Mutating an antibody Fv against a Streptomyces DUF2829 protein

The surface covered by this antibody Fv centered on a helix of the target, a DUF2829 domain-containing protein from Streptomyces, and spread onto the neighboring loops and strands. It offered a mixture of charged side chains, hydrophobic patches and exposed backbone.

Target sequence: MQALAEQAKHREEGMLHPTVDSMDYSEALRALKSGCCITRASWLEPGKYVYWVPPSSKRTPDGEVRDFVGYAVFVRPHKGERGGAEPWLPSFDALNADDWEIVDFGT

Starting Fv: VH: EVQLVQSGAEVKKPGESLKISCKGSGYDFLFSWTGWVRQMPGKGLEWMGIIIPVSSYIRYSPSFQGQVTISADKSITTAYLQWSSLKASDTAMYYCARFSTYDGERSQHWGQGTLVTVSS VL: DIVMTQTPLSSPVTLGQPASISCRSSQSLVDFLGRTELYWLQQRPGQPPRLLIYEASKRDSGVPDRFSGSGAGTDFTLKISRVEAEDVGVYYCMQFLNFRLTFGGGTKVEIK

A model of the two together, with the target as the first chain:
């Protein structure tokens, strides 16, 4: 009873504070690949975000130049002492999310 | 062909409101930044703010924060610049510009400009 | 905001001779991907601005090869190898780091 009431309250509060339009994952992915950084409103720890590393051509250890695909990087600024960043694949929860937002690092 | 077409010239009096438009075509409007730039007579370029329409995320220049409103209508691929109360010092040419920042698609396109004259 | 300082303010040039325009930024224009967010614009009399150079040194489509950009970090240069009558106008450097645009004050190129 309390857990459901708290979830309903959380959803209502989130729905009542529209400062920008939320995005679904398809929109967020297109924004990400267009050079934006993205985050989810539901990520409670501040400063978590995803950025895109574009495709590039680089030499592999066999001496050959290869085409590297682009990939996403997830940043967790409060993981450990310095924070962490890792290559990222979306979870099914991320794929189904509709609370994606664009992140701004200037003040 | 990429085009940004701005609304026509305006002659206004101090205290009046105004909303000017910039219609984009031939590119992915939702996922491009659209910026507004002021050029006062005989002066250089000043950025006012930018919007990315997919989320309506806006960043204003500190000089224009609270002075204008930037918005977009996704359904007609149009960005707007709006004043609630014009001043004579708002007399200027106003440009919209599209910026693509994705690697391999870094391009800019500019509208023709909208001349706003504010005088008593 | 990042301050962009251009010199000279005016560059009168003999037709067919080179012109050189400098731009200095108050901080590095290298983004988190290592790309330089420095642009050069041309504004001919009575016209909107037009992109010439992006990423400090890359020419936009349709820009003649007499225009070249160079520089890194905070110091940048636009060169016109042989000024033509159609090159008359005002040239601006512009930066777009962290979704904030700022422009240099402009350099007027004119035929003397």
């Amino acid at each position: 009873m309390q857990a459901l009431a708290e979830q309903a309250k959380h959803r209502e509060e989130g729905m009542l504070h529209p400062t920008v339009d939320s995005m679904d994952y398809s929109e967020a992915l297109r924004a990400l690949k267009s050079g934006c950084c993205i985050t989810r409103a539901s990520w409670l720890e501040p400063g978590k975000y995803v950025y895109w590393v574009p495709p590039s051509s680089k030499r592999t250890p066999d001496g050959e130049v290869r085409d590297f695909v682009g990939y996403a990087v997830f940043v967790r600024p409060h993981k450990g002492e310095r924070g962490g960043a890792e290559p990222w694949l979306p979870s099914f929860d991320a794929l189904n999310a509709d609370d994606w937002e664009i992140v701004d690092f200037g003040t | 062909e990429v085009q940004l077409v701005q609304s026509g010239a305006e002659v206004k009096k101090p205290g009046e409101s105004l909303k000017i438009s910039c219609k984009g075509s031939g590119y992915d409007f939702l996922f491009s930044w659209t910026g507004w730039v002021r050029q006062m007579p005989g002066k250089g370029l000043e950025w006012m703010g930018i919007i990315i329409p997919v989320s309506s995320y806006i960043r204003y220049s500190p000089s224009f924060q609270g002075q204008v409103t930037i918005s977009a209508d996704k359904s007609i691929t149009t960005a707007y610049l709006q004043w609630s109360s014009l001043k004579a010092s708002d007399t200027a040419m106003y440009y919209c510009a599209r910026f693509s920042t994705y690697d391999g698609e870094r391009s800019q396109h500019w509208g023709q400009g909208t001349l706003v004259t504010v005088s008593s | 905001d990042i301050v962009m300082t251009q010199t000279p303010l005016s560059s009168p040039v003999t037709l067919g001779q080179p012109a050189s325009i400098s731009c200095r930024s108050s901080q590095s224009l290298v983004d988190f991907l290592g790309r330089t967010e420095l642009y050069w614009l041309q504004q001919r009399p009575g016209q909107p601005p037009r992109l010439l150079i992006y990423e400090a040194s890359k020419r936009d489509s349709g820009v003649p090869d007499r225009f070249s950009g160079s520089g890194a970090g905070t110091d940048f240069t636009l060169k016109i190898s042989r000024v033509e009558a159609e090159d008359v106008g005002v040239y601006y450097c512009m930066q777009f780091l962290n979704f904030r645009l700022t422009f240099g004050g402009g350099t007027k190129v004119e035929i003397k």

All structures were predicted, and the consequence of each mutation was judged by computation, with nothing measured. Numbering ran sequentially along each chain, without an antibody scheme. Binder residues are marked VH or VL, and each round was built on and compared with the best design so far, called the working design.

Round 1 combined VH S55A with VH D103N, and the predicted outcome was a more stable complex. In CDR-H2, VH Ser55 had made a backbone hydrogen bond with target Asp21 and rested against Met23. Alanine lacked that bond in this model but touched both Met23 and Ile102, hydrophobic neighbors suited to a methyl group. In CDR-H3, VH Asp103 had simply leaned on target Pro54, whereas asparagine hydrogen-bonded to Trp52, met Pro55 and formed a backbone bond with Lys33. Nearby, VH Phe31 traded contact with target Ala31 for a backbone bond to Ser34, VH Tyr102 left Ser34, and VL Phe99 reached target Gly35. This round could not divide the credit, and both mutations were carried forward.

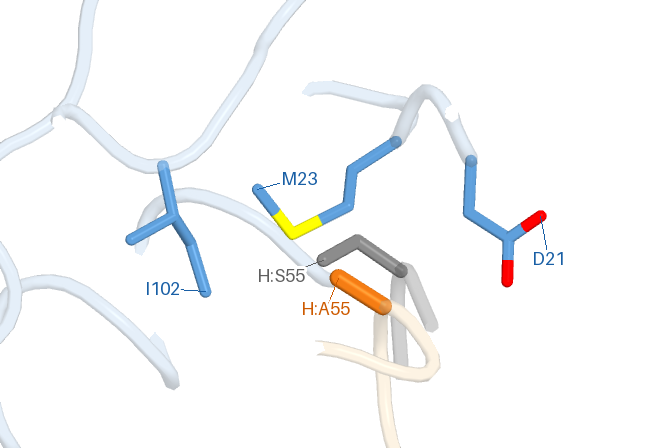
VH S55A, with the old side chain in gray, the new one in orange, and target Asp21, Met23 and Ile102 in blue. In every panel, a dashed line is a polar contact in that particular model; the text counts only contacts that most of the models share.

Round 2 added VL F99H, which was expected to make binding no different. The CDR-L3 phenylalanine had lain against target Gly35, while the smaller, more polar histidine only grazed Gly35, Cys36 and Asp104. The original packing apparently contributed little, and the mutation was not kept.

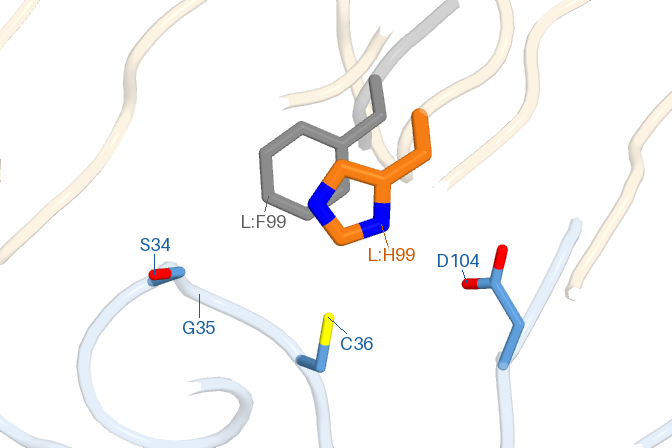
VL F99H beside target Ser34, Gly35, Cys36 and Asp104.

In round 3, VH Y57F left predicted binding about the same. Removing the hydroxyl cost a hydrogen bond to target Asp104, but the ring still covered Ile102 and Asp104, and a backbone bond with Thr19 appeared. The hydroxyl may have been dispensable, or the new bond may have offset its loss. The working design retained tyrosine.

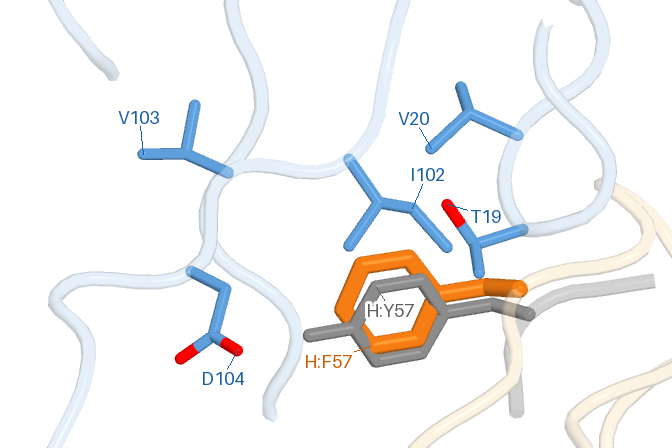
VH Y57F among target Thr19, Val20, Ile102, Val103 and Asp104.

In the VL F99Q variant of round 4, predicted recognition of the target roughly equaled that of the working design. Glutamine only brushed target Gly35, where phenylalanine had packed. Together with the histidine result, this suggested that the interface did not depend on a hydrophobic ring here. Phenylalanine stayed.

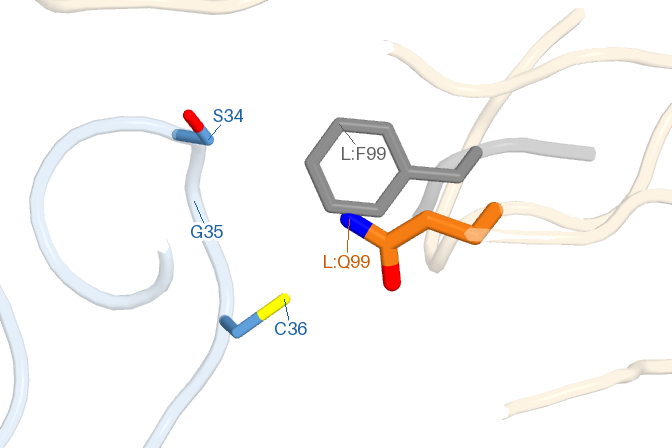
VL F99Q near target Ser34, Gly35 and Cys36.

Round 5 tried VH I52F, and the computed outcome was a stabilized complex. This CDR-H2 isoleucine had touched only target Cys36, while phenylalanine extended across Ala31, Ser34 and Cys36. Small side chains like these leave a shallow surface that a broad, flat ring can cover, which plausibly outweighed the loss of the backbone bond from VH Phe31 to target Ser34. The mutation joined the working design.

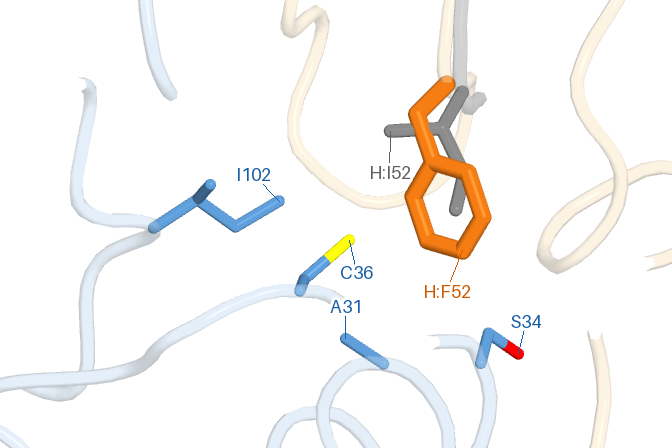
VH I52F with target Ala31, Ser34, Cys36 and Ile102.

Adding VH F31L and VH A55R in round 6 was predicted to weaken binding. In CDR-H1, VH Phe31 had spanned target Glu27 and Arg30, about a helical turn apart, but leucine reached only Arg30. VH Ala55, which by now showed the backbone bond with target Asp21, had sat against Met23 and Ile102. Arginine exchanged these contacts for a salt bridge with target Glu27 and a bond to the Ser22 backbone.

Although more packing gathered around target Arg30, its salt bridge with VH Asp28 disappeared, as did the bond from VH Ser56 to target Asp21 and the contact of VH Phe52 with target Cys36. The new charge pair seemingly could not repay the disturbance. Both mutations were dropped.

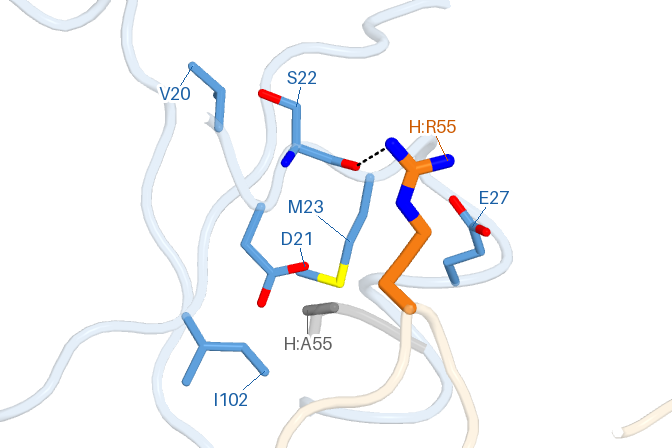
VH A55R with target Asp21, Ser22, Met23, Glu27 and Ile102.

In round 7, VH F52Y with VH V54G made modelled binding weaker. Tyrosine gained hydrogen bonds to target Ser34 and the Arg30 backbone but left Cys36. Glycine, having no side chain, gave up most of valine's contact with target Glu27. VH Ala55 and VH Ser56 also lost their bonds to target Asp21, and the alanine came away from Met23. Either the added hydroxyl or the flexible glycine could have unseated CDR-H2, and neither was kept.

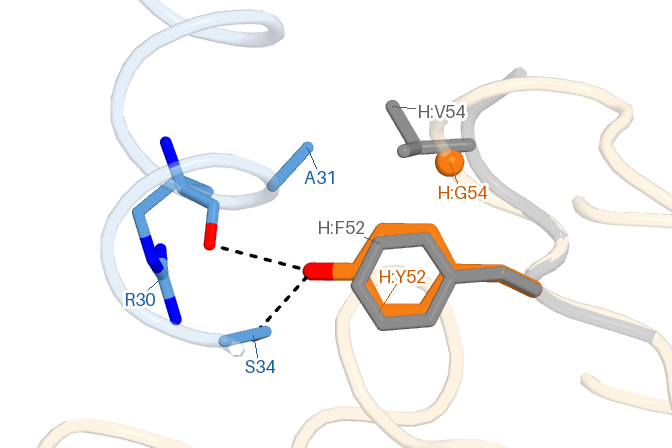
VH F52Y and VH V54G near target Arg30, Ala31 and Ser34, with the old binder superimposed on the new pose.

In round 8, the variant carrying VH F31H and VH Y102G had poorer predicted recognition than the working design. Histidine replaced phenylalanine's packing on target Glu27 with a bond to its backbone, touched Arg30 and Ala31, and made a backbone bond to Ser34. Glycine largely abandoned target Lys33, against which the tyrosine had rested. VH Asn103 lost its backbone bond with that lysine too, and VL Leu33 left target Val53. A loosened CDR-H3 was a reasonable explanation, though the histidine could have contributed. The pair was set aside.

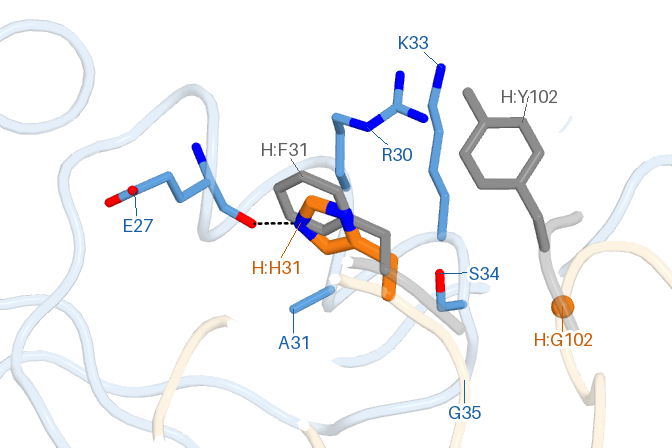
VH F31H and VH Y102G along target Glu27, Arg30, Ala31, Lys33 and Ser34.

Round 9 paired VH D28E with VH A55N, and the predicted outcome was a greatly destabilized complex. Glutamate kept the charge of VH Asp28 but lost its salt bridge with target Arg30, a reminder that charge pairs depend on geometry. Asparagine preserved the backbone bond with target Asp21 and lay against Asp21 and Met23, yet it no longer touched Ile102, and VH Ser56 lost its bond to Asp21. These modest-looking changes thus disturbed separate parts of the interface, and both were discarded.

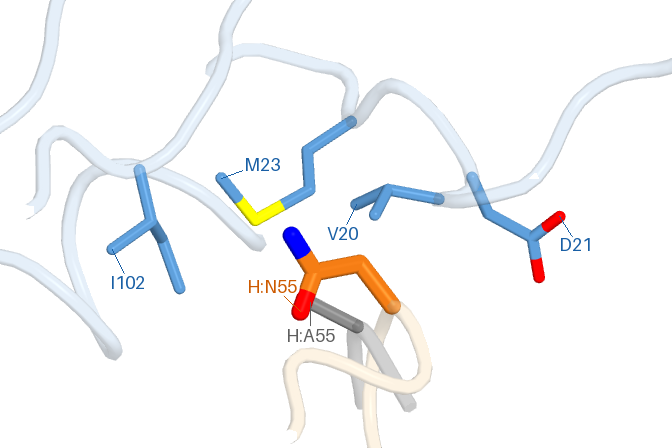
VH A55N beside target Val20, Asp21, Met23 and Ile102.

Adding VH A55W and VH G104Y in round 10 was expected to make binding much weaker. Tryptophan spread over target Met23, Glu27, Ala31 and Ile102. Tyrosine, replacing a glycine that had scarcely met the target, contacted Gly35, Trp52 and Pro54 and bonded to the Trp52 backbone. However, target Asp21 lost its bonds with VH positions 55 and 56, VH Val54 left target Glu27, and VH Arg59 stopped packing against target Asp104. The added bulk probably won its contacts by displacing better ones. Neither mutation was retained.

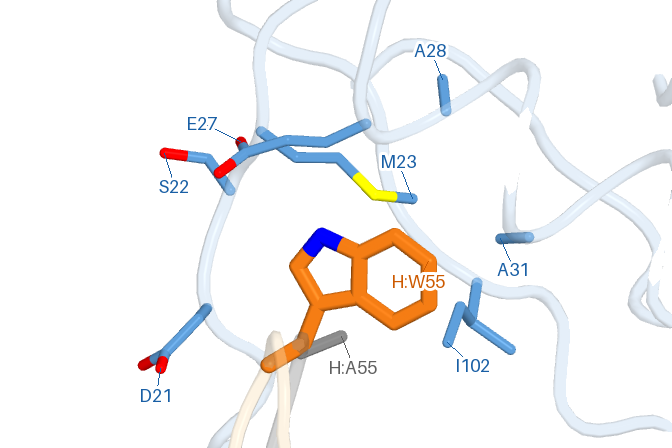
VH A55W among target Asp21, Met23, Glu27, Ala31 and Ile102.

In round 11, VH S107T made no appreciable difference to predicted binding. Neither serine nor threonine held a consistent contact with the target from this CDR-H3 position. A salt bridge appeared between VL Arg100 and target Asp104 without evident benefit, and serine remained.

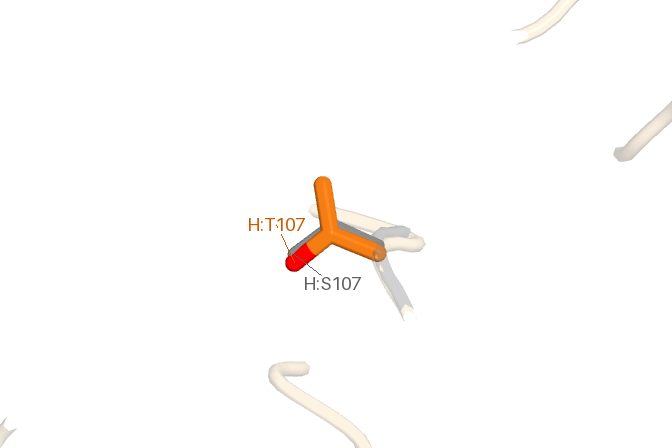
VH S107T, with no target residue near enough to be drawn.

In round 12, the variant with VH R59K and VH S100D showed improved predicted recognition. VH Arg59 had packed against target Asp104 and formed a salt bridge with it, whereas lysine hardly reached it. VH position 100 had no lasting target contact as either serine or aspartate. The only gain was VL Arg100 settling against target Thr107, so the contacts did not really explain the result. Both mutations entered the working design.

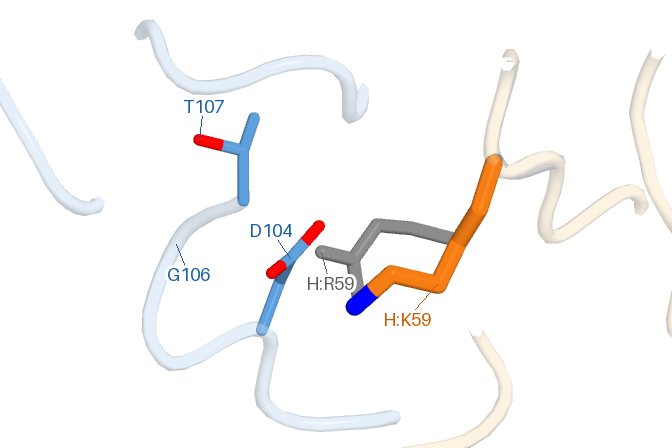
VH R59K near target Asp104, Gly106 and Thr107.

Round 13 tried VH N103D, restoring the starting residue, and the computed outcome was a less stable complex. Aspartate still hydrogen-bonded to target Trp52 but lost the backbone bond with Lys33 and the contact with Pro55. Because the residues are nearly the same size, the neutral amide seemed to suit this site better than a carboxylate, which is costlier to withdraw from water. This isolated one half of round 1 and supported asparagine, which stayed.

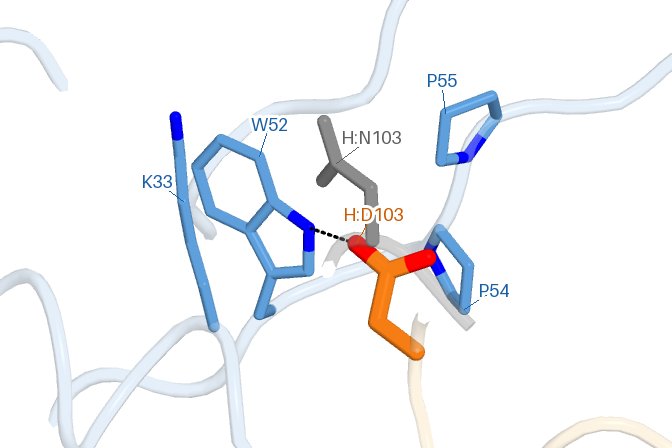
VH N103D with target Lys33, Trp52, Pro54 and Pro55.

Adding VH F31E and VH A55Y in round 14 was predicted to weaken binding greatly. The phenylalanine had covered target Glu27 and Arg30, and the alanine had engaged Asp21 and Ile102. The variant could not be placed reliably on the target, so its contacts offered no explanation. Repulsion from target Glu27 and crowding at VH position 55 were possibilities only. The pair was rejected.

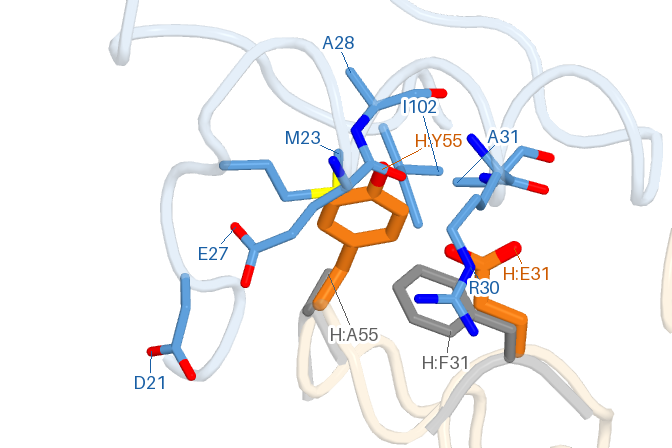
VH A55Y and VH F31E, overlaid on the earlier design's pose, near target Asp21, Met23, Glu27, Arg30 and Ile102.

In round 15, VH T101H with VH Y102E made predicted binding weaker. Threonine had hydrogen-bonded to the backbone of target Ser34, while histidine merely skimmed Lys33 and Ser34. Glutamate maintained tyrosine's contact with target Lys33 and added a salt bridge with Arg30. That gain may have been worth less than the threonine bond, the aromatic ring or both. The working design was unchanged.

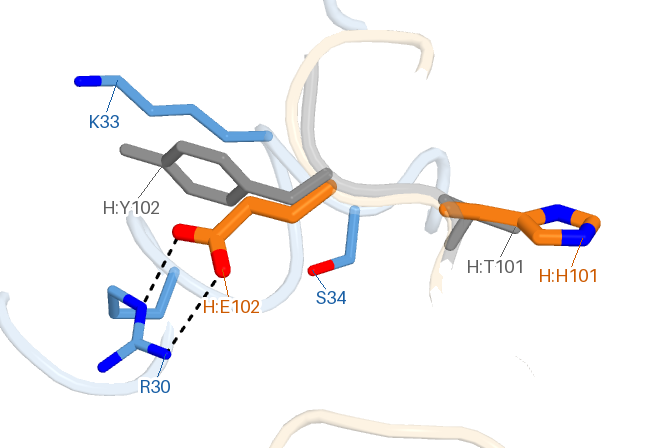
VH Y102E and VH T101H beside target Arg30, Lys33 and Ser34.

In the VH A55F variant of round 16, predicted recognition was far poorer than in the working design. Phenylalanine kept alanine's contact with target Ile102 and added Met23, Glu27 and Ala31, but lost the backbone bond with Asp21. The salt bridge from framework residue VH Lys74 to that aspartate also broke, VH Val54 left target Glu27, and VL Arg100 left target Thr107. With no companion mutation, this was the clearest sign that bulk here pushed CDR-H2 out of position. Alanine was kept.

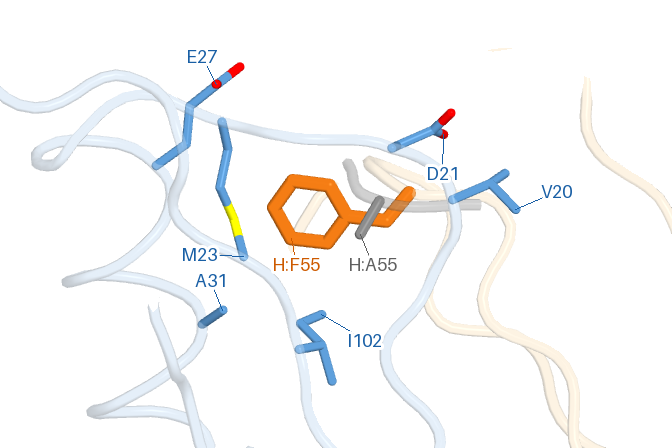
VH A55F among target Asp21, Met23, Glu27, Ala31 and Ile102.

The best design overall was the one from round 12, carrying VH I52F, S55A, R59K, S100D and D103N with an unchanged VL. It was predicted to bind far better than the starting Fv, although confidence in its modelled interface was moderate.

Final Fv: VH: EVQLVQSGAEVKKPGESLKISCKGSGYDFLFSWTGWVRQMPGKGLEWMGIIFPVASYIKYSPSFQGQVTISADKSITTAYLQWSSLKASDTAMYYCARFDTYNGERSQHWGQGTLVTVSS VL: DIVMTQTPLSSPVTLGQPASISCRSSQSLVDFLGRTELYWLQQRPGQPPRLLIYEASKRDSGVPDRFSGSGAGTDFTLKISRVEAEDVGVYYCMQFLNFRLTFGGGTKVEIK

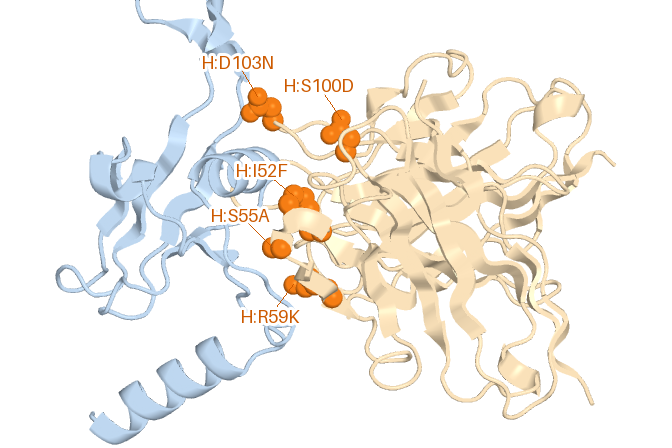
The final complex, with the target in pale blue, the binder in pale orange and the side chains that differ from the start as orange spheres.

The predictions favored a binder that laid aromatic rings along the target helix: VH Phe31 on Glu27 and Arg30, VH Phe52 over Ala31, Ser34 and the adjacent Cys36, and VH Tyr102 on Lys33. Of these, only VH Phe52 was tested alone. They also favored a neutral amide at VH position 103, facing target Lys33 and Trp52, and a small residue at VH position 55, leaving its backbone, VH Ser56 and VH Lys74 able to hold target Asp21. Paired mutations gave more tentative support to the short acid VH Asp28 opposite target Arg30, to VH Val54 and VH Thr101, and to VH Lys59 together with VH Asp100.

VL position 99 tolerated polar replacements, VH position 57 accepted phenylalanine, and VH position 107 accepted threonine. The predictions argued most strongly against bulk at VH position 55, where every variant with a residue larger than serine fared worse. They also disfavored aspartate at VH position 103 and, less certainly, glycine in place of a packing side chain. New rings or salt bridges did not pay when they came at the expense of the hydrogen bonds to target Asp21 or the backbone of Ser34.